# Mutating a minibinder against CsgC

Our target is the curli assembly protein CsgC from Pusillimonas.

Target sequence: MNIDADIQVWLETAQRTQPQIIVPYVKSSTETTLKYVVEAHRSAAQGNSRLRQGGTIHLTADQATALGTLALTRSAQDTCEVTLTLRSADNTERKFQLPCPGFTPET

Starting binder sequence: GSKEFEELIITHEDGRKLEVEIDAESLFDEMIYNVKVFVDGKKVKEMKLNQEEKLEFILKVVANN

Predicted starting complex, target first:
Amino acid sequence: MNIDADIQVWLETAQRTQPQIIVPYVKSSTETTLKYVVEAHRSAAQGNSRLRQGGTIHLTADQATALGTLALTRSAQDTCEVTLTLRSADNTERKFQLPCPGFTPET
Amino acid sequence: GSKEFEELIITHEDGRKLEVEIDAESLFDEMIYNVKVFVDGKKVKEMKLNQEEKLEFILKVVANN
């Protein structure tokens, strides 16, 4: 399924060992300024965690831009999702739901 | 970029709750992170950290919870 042609989002793993470090990226076809919120939700047998990060980002056309870093401790049975919310200056909002990338289990 | 924020909420299986709230500001061309830590709704710690210290603190919290 294609992502919207004007904005692309994805996750990259910066560290696969625990704690996993995930970097969200965004690329826009046009130069623009957006407000963003990245949320990560992990559900585990020992408890749940929620991470939120946000700010304002200035995007250069067609250049991938990192939005921050997400640090997570995970096990194989945990659920994990990342939600990215982007808001333009005219208050148009876009939401993207992405599965968390794979990780190396704790040894 | 303007103000950045970060929030981490960990709810343990026994109902205990750990919250970390972070607000970033720029001071003299450095990013300063104001970090507040709450345990079961009560603030137990407040710190000002640079970027390296903030990342190290978050990694430690995540690894221990």
């Amino acid at each position: 399924m294609n992502i919207d042609a004007d904005i692309q989002v994805w996750l990259e793993t910066a560290q696969r060992t625990q704690p996993q470090i995930i970097v969200p990226y965004v690329k826009s076809s046009t130069e623009t300024t957006l407000k963003y919120v990245v949320e990560a939700h992990r559900s585990a047998a020992q408890g749940n965690s929620r991470l939120r990060q946000g700010g304002t980002i200035h995007l250069t056309a067609d250049q991938a831009t990192a939005l921050g870093t997400l640090a997570l401790t995970r096990s194989a049975q945990d659920t994990c999702e990342v939600t990215l919310t982007l808001r333009s200056a005219d208050n148009t909002e876009r939401k993207f739901q992405l599965p968390c990338p794979g990780f190396t289990p704790e040894t | 970029g303007s103000k950045e924020f970060e929030e981490l909420i960990i709810t343990h299986e026994d109902g205990r709750k750990l919250e970390v709230e972070i607000d970033a500001e720029s001071l003299f061309d450095e990013m300063i992170y104001n970090v507040k830590v709450f345990v079961d709704g009560k603030k137990v710690k407040e710190m000002k950290l640079n970027q390296e210290e903030k990342l190290e603190f978050i990694l430690k919290v995540v690894a221990n919870n």

Every structure here, and every gain, loss or tie in affinity, is a computed estimate rather than a measurement.

## E4N/L8F

We begin with E4N/L8F, which is expected to reduce affinity relative to the starting binder, our baseline. Both positions lie in the binder's first strand. E4 only grazes the target's G54, and asparagine brushes Y36 and G54 to T56 without settling against them. Phenylalanine rests on the target's L51, as leucine did. Elsewhere, binder E6 loses its hydrogen bond to target Q53, and binder L59 leaves target I21. Those losses may explain the result, but we cannot say which mutation causes them.

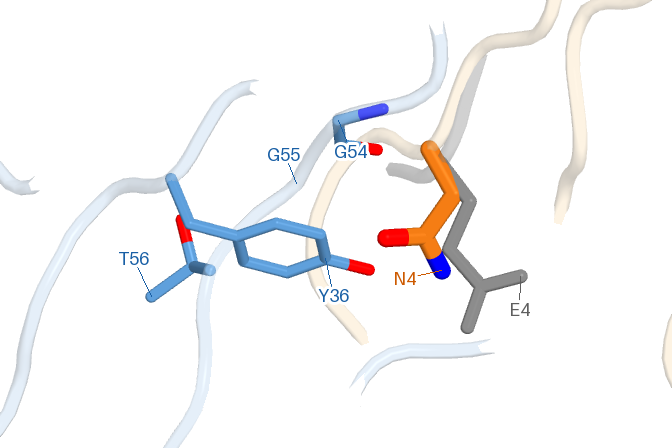
E4N beside target Y36, G54, G55 and T56, with the old side chain in gray, the new one in orange and target residues in blue. Throughout, dashed lines are the polar contacts of just the one model drawn; the text counts only contacts that most of the models share.

## G1A/E6D

With G1A/E6D, predicted affinity falls sharply. In the baseline, the binder's terminal G1 skims target T56, while E6 lies against target L51 and Q53 and hydrogen-bonds to the latter. Aspartate is shorter than glutamate and generally less suited to strands, which might matter here. But the mutant cannot be placed reliably on the target, so we have no new contacts to inspect.

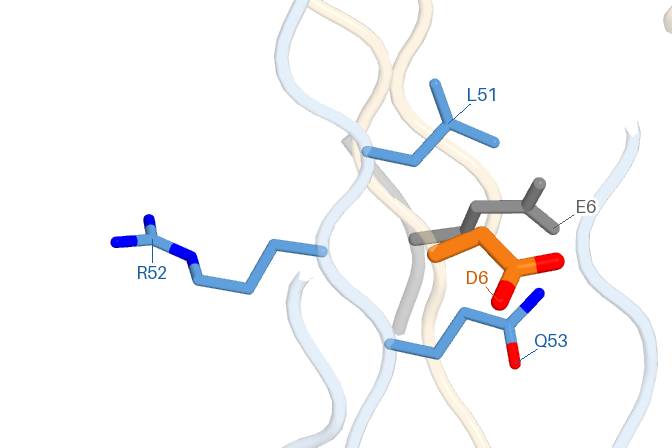
E6D with target L51, R52 and Q53.

## T11N/E13K

T11N/E13K is expected to enhance affinity. Position 11, in the binder's first strand, keeps its backbone pairing with target N48, and asparagine adds a side-chain hydrogen bond to that residue. In the following loop, lysine preserves the glutamate's backbone bond and packing with target Q46, and also reaches A45. An amide meeting an amide, or a long side chain covering more surface, could each help. The pair becomes our baseline.

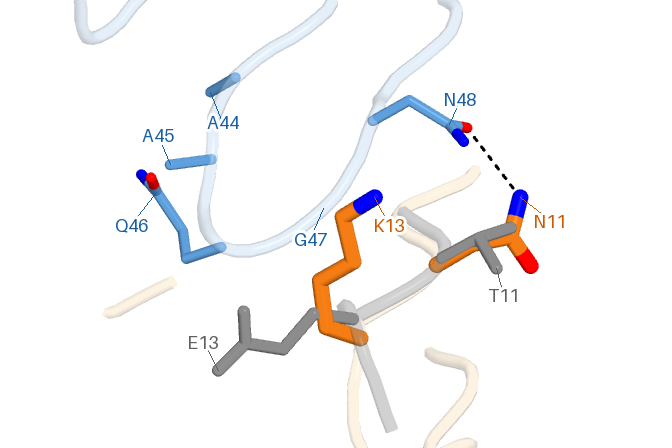
T11N and E13K along target A44, A45, Q46, G47 and N48.

## E6T

On its own, E6T is predicted to stabilize the complex. Threonine still lies against target Q53, but gives up the glutamate's hydrogen bond and its contact with target L51. Meanwhile A63, near the binder's C terminus, meets target P19. Why would a side chain that touches less do better? Threonine is branched at its beta carbon and favors strands, so it may steady the binder's pairing edge. We carry it forward.

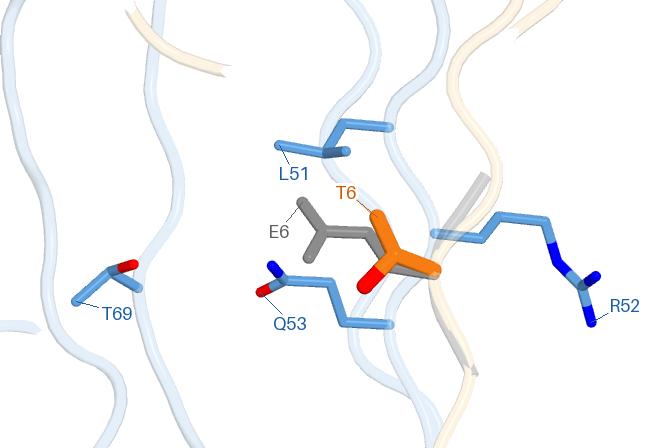
E6T with target L51, R52, Q53 and T69.

## E4Y

E4Y is expected to be a weaker binder than the baseline. Glutamate only brushes the target's G54 and G55, whereas tyrosine sits against G55 and hydrogen-bonds to the backbone of T56. That looks attractive locally, but binder A63 loses target P19. Perhaps accommodating the ring shifts the binder, though the contacts leave the cause uncertain. We keep E4.

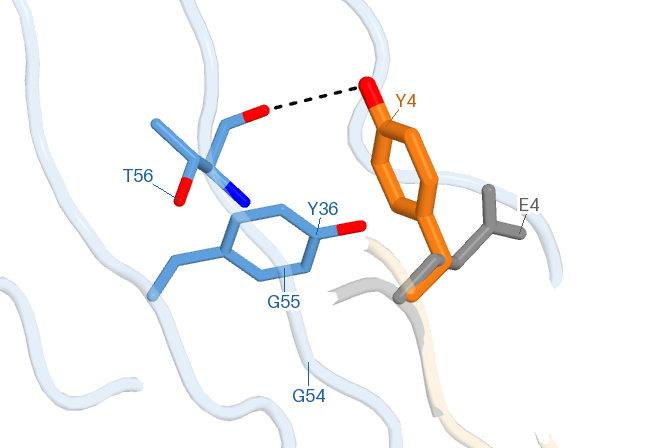
E4Y near target Y36, G54, G55 and T56.

## D23K

Predicted affinity is essentially unchanged by D23K. This position is in the binder's second strand, and neither side chain has a lasting contact with the target, which probably explains why reversing the charge matters so little. The baseline stands.

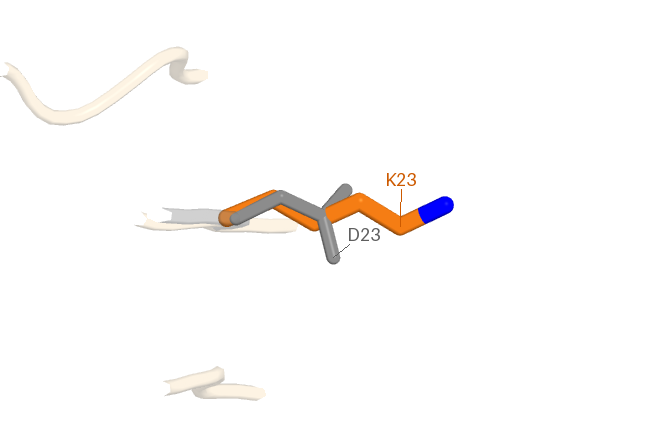
D23K, with no target residue near enough to be drawn.

## F5W/T6A/L55I

For F5W/T6A/L55I, predicted affinity is lower. Tryptophan keeps the phenylalanine's contacts with target R52, Q53 and G54, including the backbone pairing, and extends to V37. Alanine still touches target Q53 but lacks threonine's strand preference. In the binder's helix, isoleucine loses the leucine's contact with target T69, and binder A63 again leaves target P19. We cannot apportion the cost, and we keep none of the three.

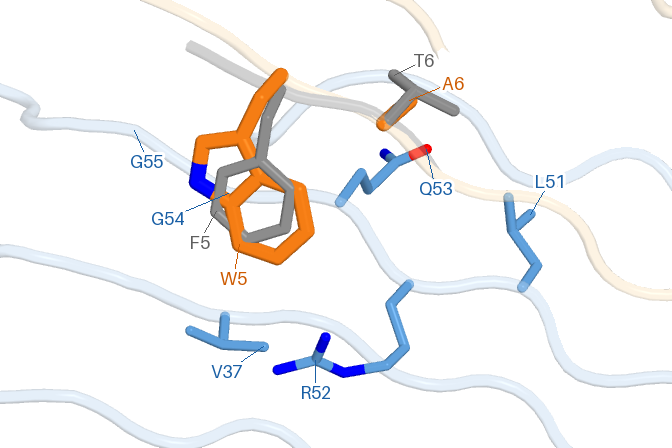
F5W and T6A with target V37 and L51 through G55.

## G1D/L55H/L59I

G1D/L55H/L59I is predicted to destabilize the complex severely. Position 1 has no persistent target contact before or after. The visible damage is along the binder's helix: position 55 loses target T69, position 59 loses target I21, and the unchanged V62 loses both its packing against target A71 and L72 and its backbone hydrogen bond to T73. The helix appears to disengage, though this mutant cannot tell us which mutation is responsible. We leave it behind.

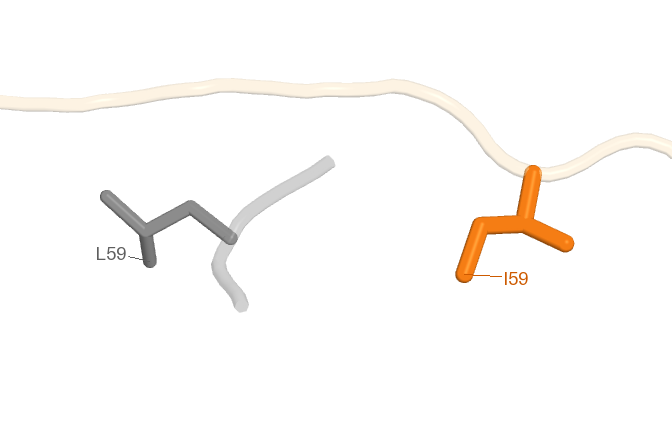
L59I, with the old binder overlaid on the new pose and no target residue close enough to be drawn.

## E7W

With E7W alone, predicted affinity drops steeply. In the binder's first strand, E7 forms salt bridges with the target's R50 and R52. Tryptophan retains the backbone pairing with R52, but its neutral ring cannot replace those bridges. The natural inference is that this positively charged patch needs an acidic partner, so E7 stays.

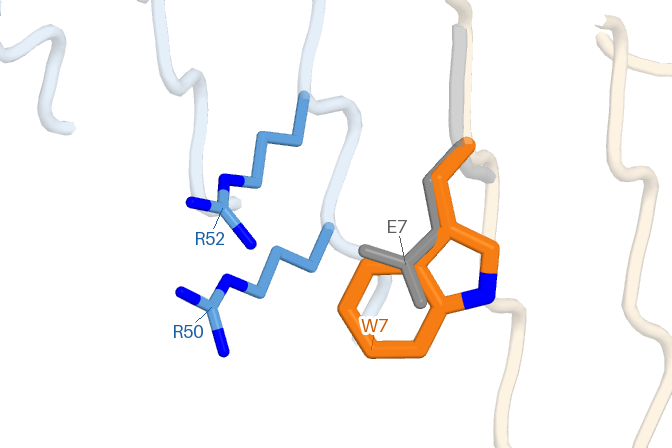
E7W facing target R50 and R52.

## E7D/K13Y

E7D/K13Y is expected to be a much weaker binder. No trustworthy bound structure emerges, so we cannot see what becomes of position 7's salt bridges or position 13's contacts with target A45 and Q46. Aspartate keeps the charge but may be too short for the target's arginines, or less comfortable in the strand. The tyrosine could also be at fault. We keep the baseline.

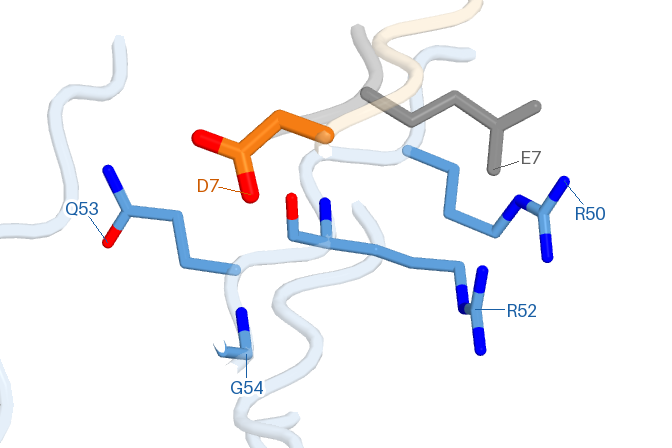
E7D, with the mutant overlaid on the earlier pose beside target R50, R52, Q53 and G54.

## I9T

I9T leaves predicted affinity about where it was. Both residues pair with target R50 through the backbone, which needs no particular side chain. Binder A63 loses target P19 at no evident cost, so we should be wary of using that contact to explain other results. The baseline is unchanged.

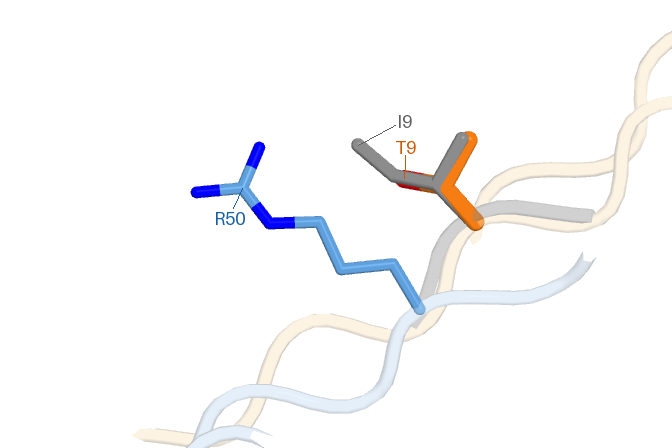
I9T next to target R50.

## I9D

I9D is likewise expected to have little effect on affinity. We might hope for a salt bridge between aspartate and the target's R50, but only the existing backbone pairing appears. Position 9 seems to contribute through its main chain, whether its side chain is hydrophobic, polar or acidic. We keep isoleucine for now.

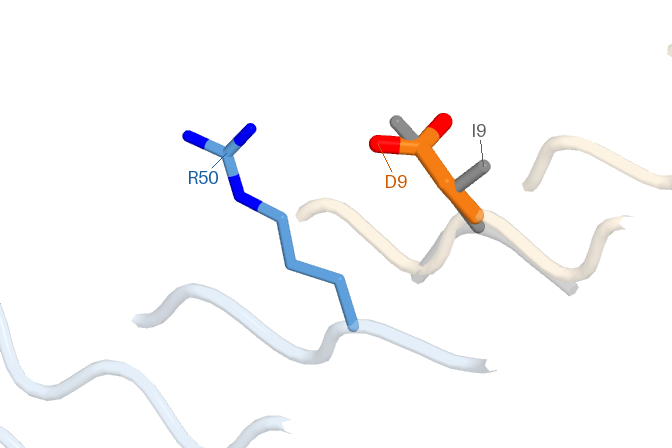
I9D next to target R50.

## I9T/S26K/L59I

Predicted affinity rises with I9T/S26K/L59I. Threonine maintains the backbone pairing with target R50, and position 26, in the binder's second strand, stays clear of the target. In the helix, where leucine touched target I21, isoleucine touches both I21 and P19, a nonpolar patch suited to a branched hydrocarbon.

Since I9T was neutral alone, L59I is a plausible contributor, but it is never isolated, and it also appeared in the mutant whose helix disengaged. Its value may depend on context. All three mutations enter the baseline.

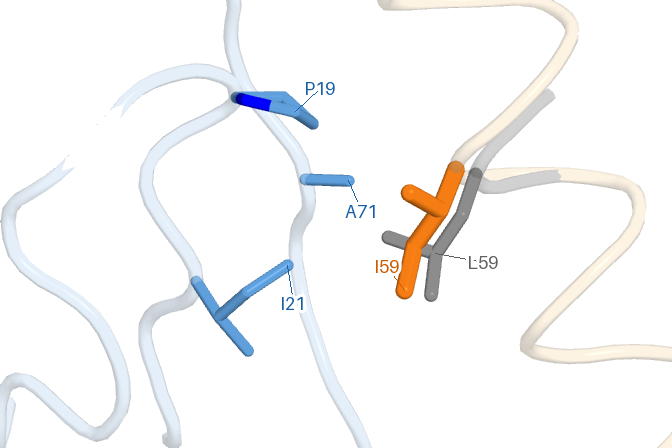
L59I with target P19, I21 and A71.

## L55H

By itself, L55H makes no appreciable difference to predicted affinity. The binder's leucine rests against target T69, while histidine only grazes it. That contact therefore looks dispensable here, and histidine alone seems unlikely to explain the earlier loss of the helix contacts. We retain leucine.

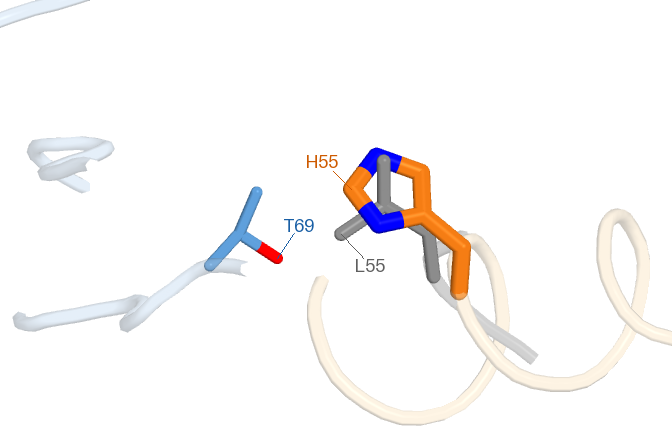
L55H beside target T69.

## A24G/I58M

A24G/I58M is expected to be a stronger binder. Position 24, in the binder's second strand, has no sustained target contact either way. In the helix, methionine trades isoleucine's glancing contact with target A71 for one with L51. The firmer gains come elsewhere: binder G1 pairs with the backbone of target T56, and binder F5 reaches target V37. A subtle reseating of the binder is possible, but the mutated residues' own contacts do not explain the gain. This is our new baseline.

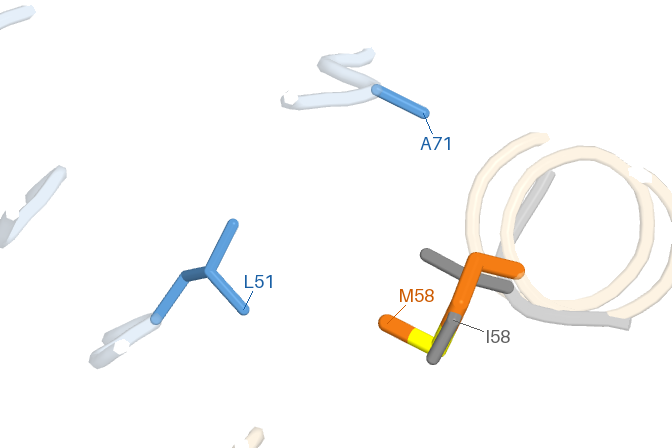
I58M with target L51 and A71.

## E4F/N11H/V62H

For E4F/N11H/V62H, predicted affinity is far lower. Phenylalanine settles against target G55, which glutamate only skimmed, and H11 keeps the backbone pairing with target N48. H62 retains the valine's contact with target A71 and backbone bond to T73, and adds a hydrogen bond to the backbone of A71.

Yet binder G1 loses target T56, L55 loses target T69, and I59 loses target I21. Larger side chains may be displacing both strand and helix, although no single mutation can be blamed. We discard the set.

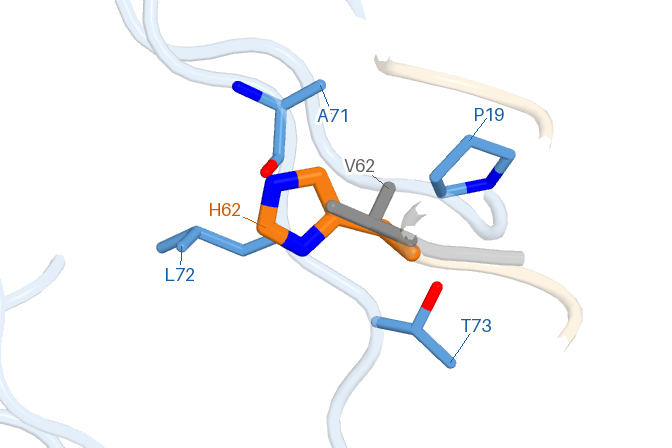
V62H with target P19, A71, L72 and T73.

## K13T/L55N/I59W

K13T/L55N/I59W is expected to bind about as well as the baseline. Threonine keeps the backbone bond and packing with target Q46 but no longer reaches A45, and asparagine loosens the contact with target T69. Tryptophan covers target P19 and I21, as isoleucine did, and adds a hydrogen bond to the backbone of P19. Gains and losses may cancel, or each may be small. The baseline stands.

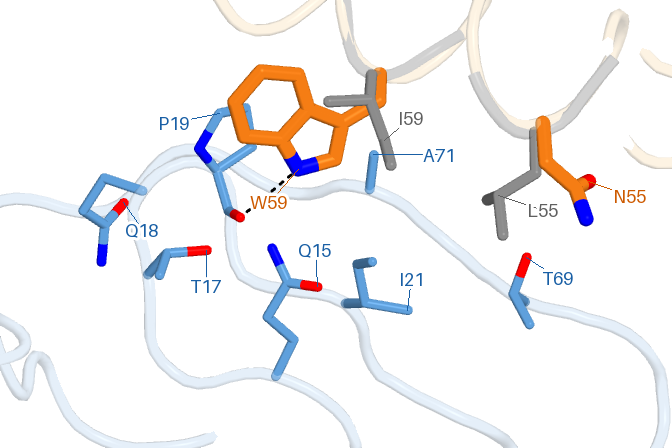
I59W and L55N with target Q15, T17, Q18, P19, I21, T69 and A71.

## The resulting design

The best design overall carries E6T/I9T/T11N/E13K/A24G/S26K/I58M/L59I. Its predicted affinity is much higher than the starting binder's, and its interface is modelled with confidence.

Final binder sequence: GSKEFTELTINHKDGRKLEVEIDGEKLFDEMIYNVKVFVDGKKVKEMKLNQEEKLEFMIKVVANN

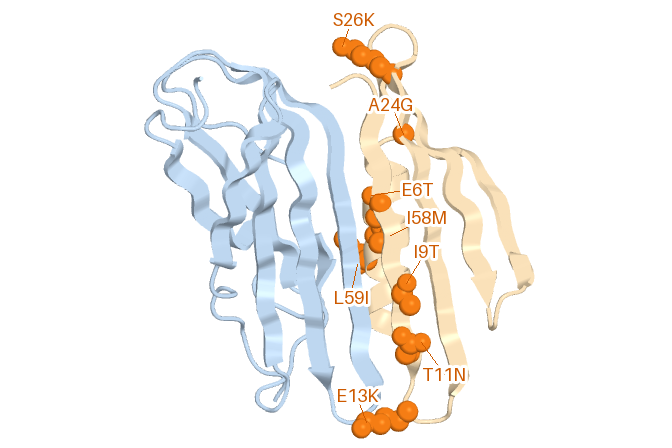
The whole final complex, with the target in pale blue, the binder in pale orange and side chains that differ from the start as orange spheres.

## What CsgC wants from a binder

Above all, the predictions favor a strand paired along the target's edge. Binder positions 1, 5, 7, 9, 11 and 13 make backbone hydrogen bonds to target T56, G54, R52, R50, N48 and Q46, respectively.

On that strand, the clearest side-chain preferences are glutamate at 7, which ends up salt-bridged to target R52, and threonine at 6, against target Q53. The design also keeps an aromatic at 5, against target V37 and R52 to G54, and leucine at 8, against target L51. Position 9 is tolerant. N11 and K13 are favored as a pair, although the asparagine's side-chain bond is absent from the final model.

The helix supplies the other contact surface. Here the predictions favor a hydrophobic residue at 59 for target P19 and I21, and the best design keeps a compact valine at 62 by target A71 and T73. Position 55 is more forgiving.

The predictions argue against removing or shortening the acid at 7 and placing an aromatic at 4. Replacing G1 also looks risky, though that change, like the shortened acid, is only seen alongside other mutations. Finally, a new hydrogen bond is no guarantee of higher predicted affinity: the favored designs keep strand and helix engaged together.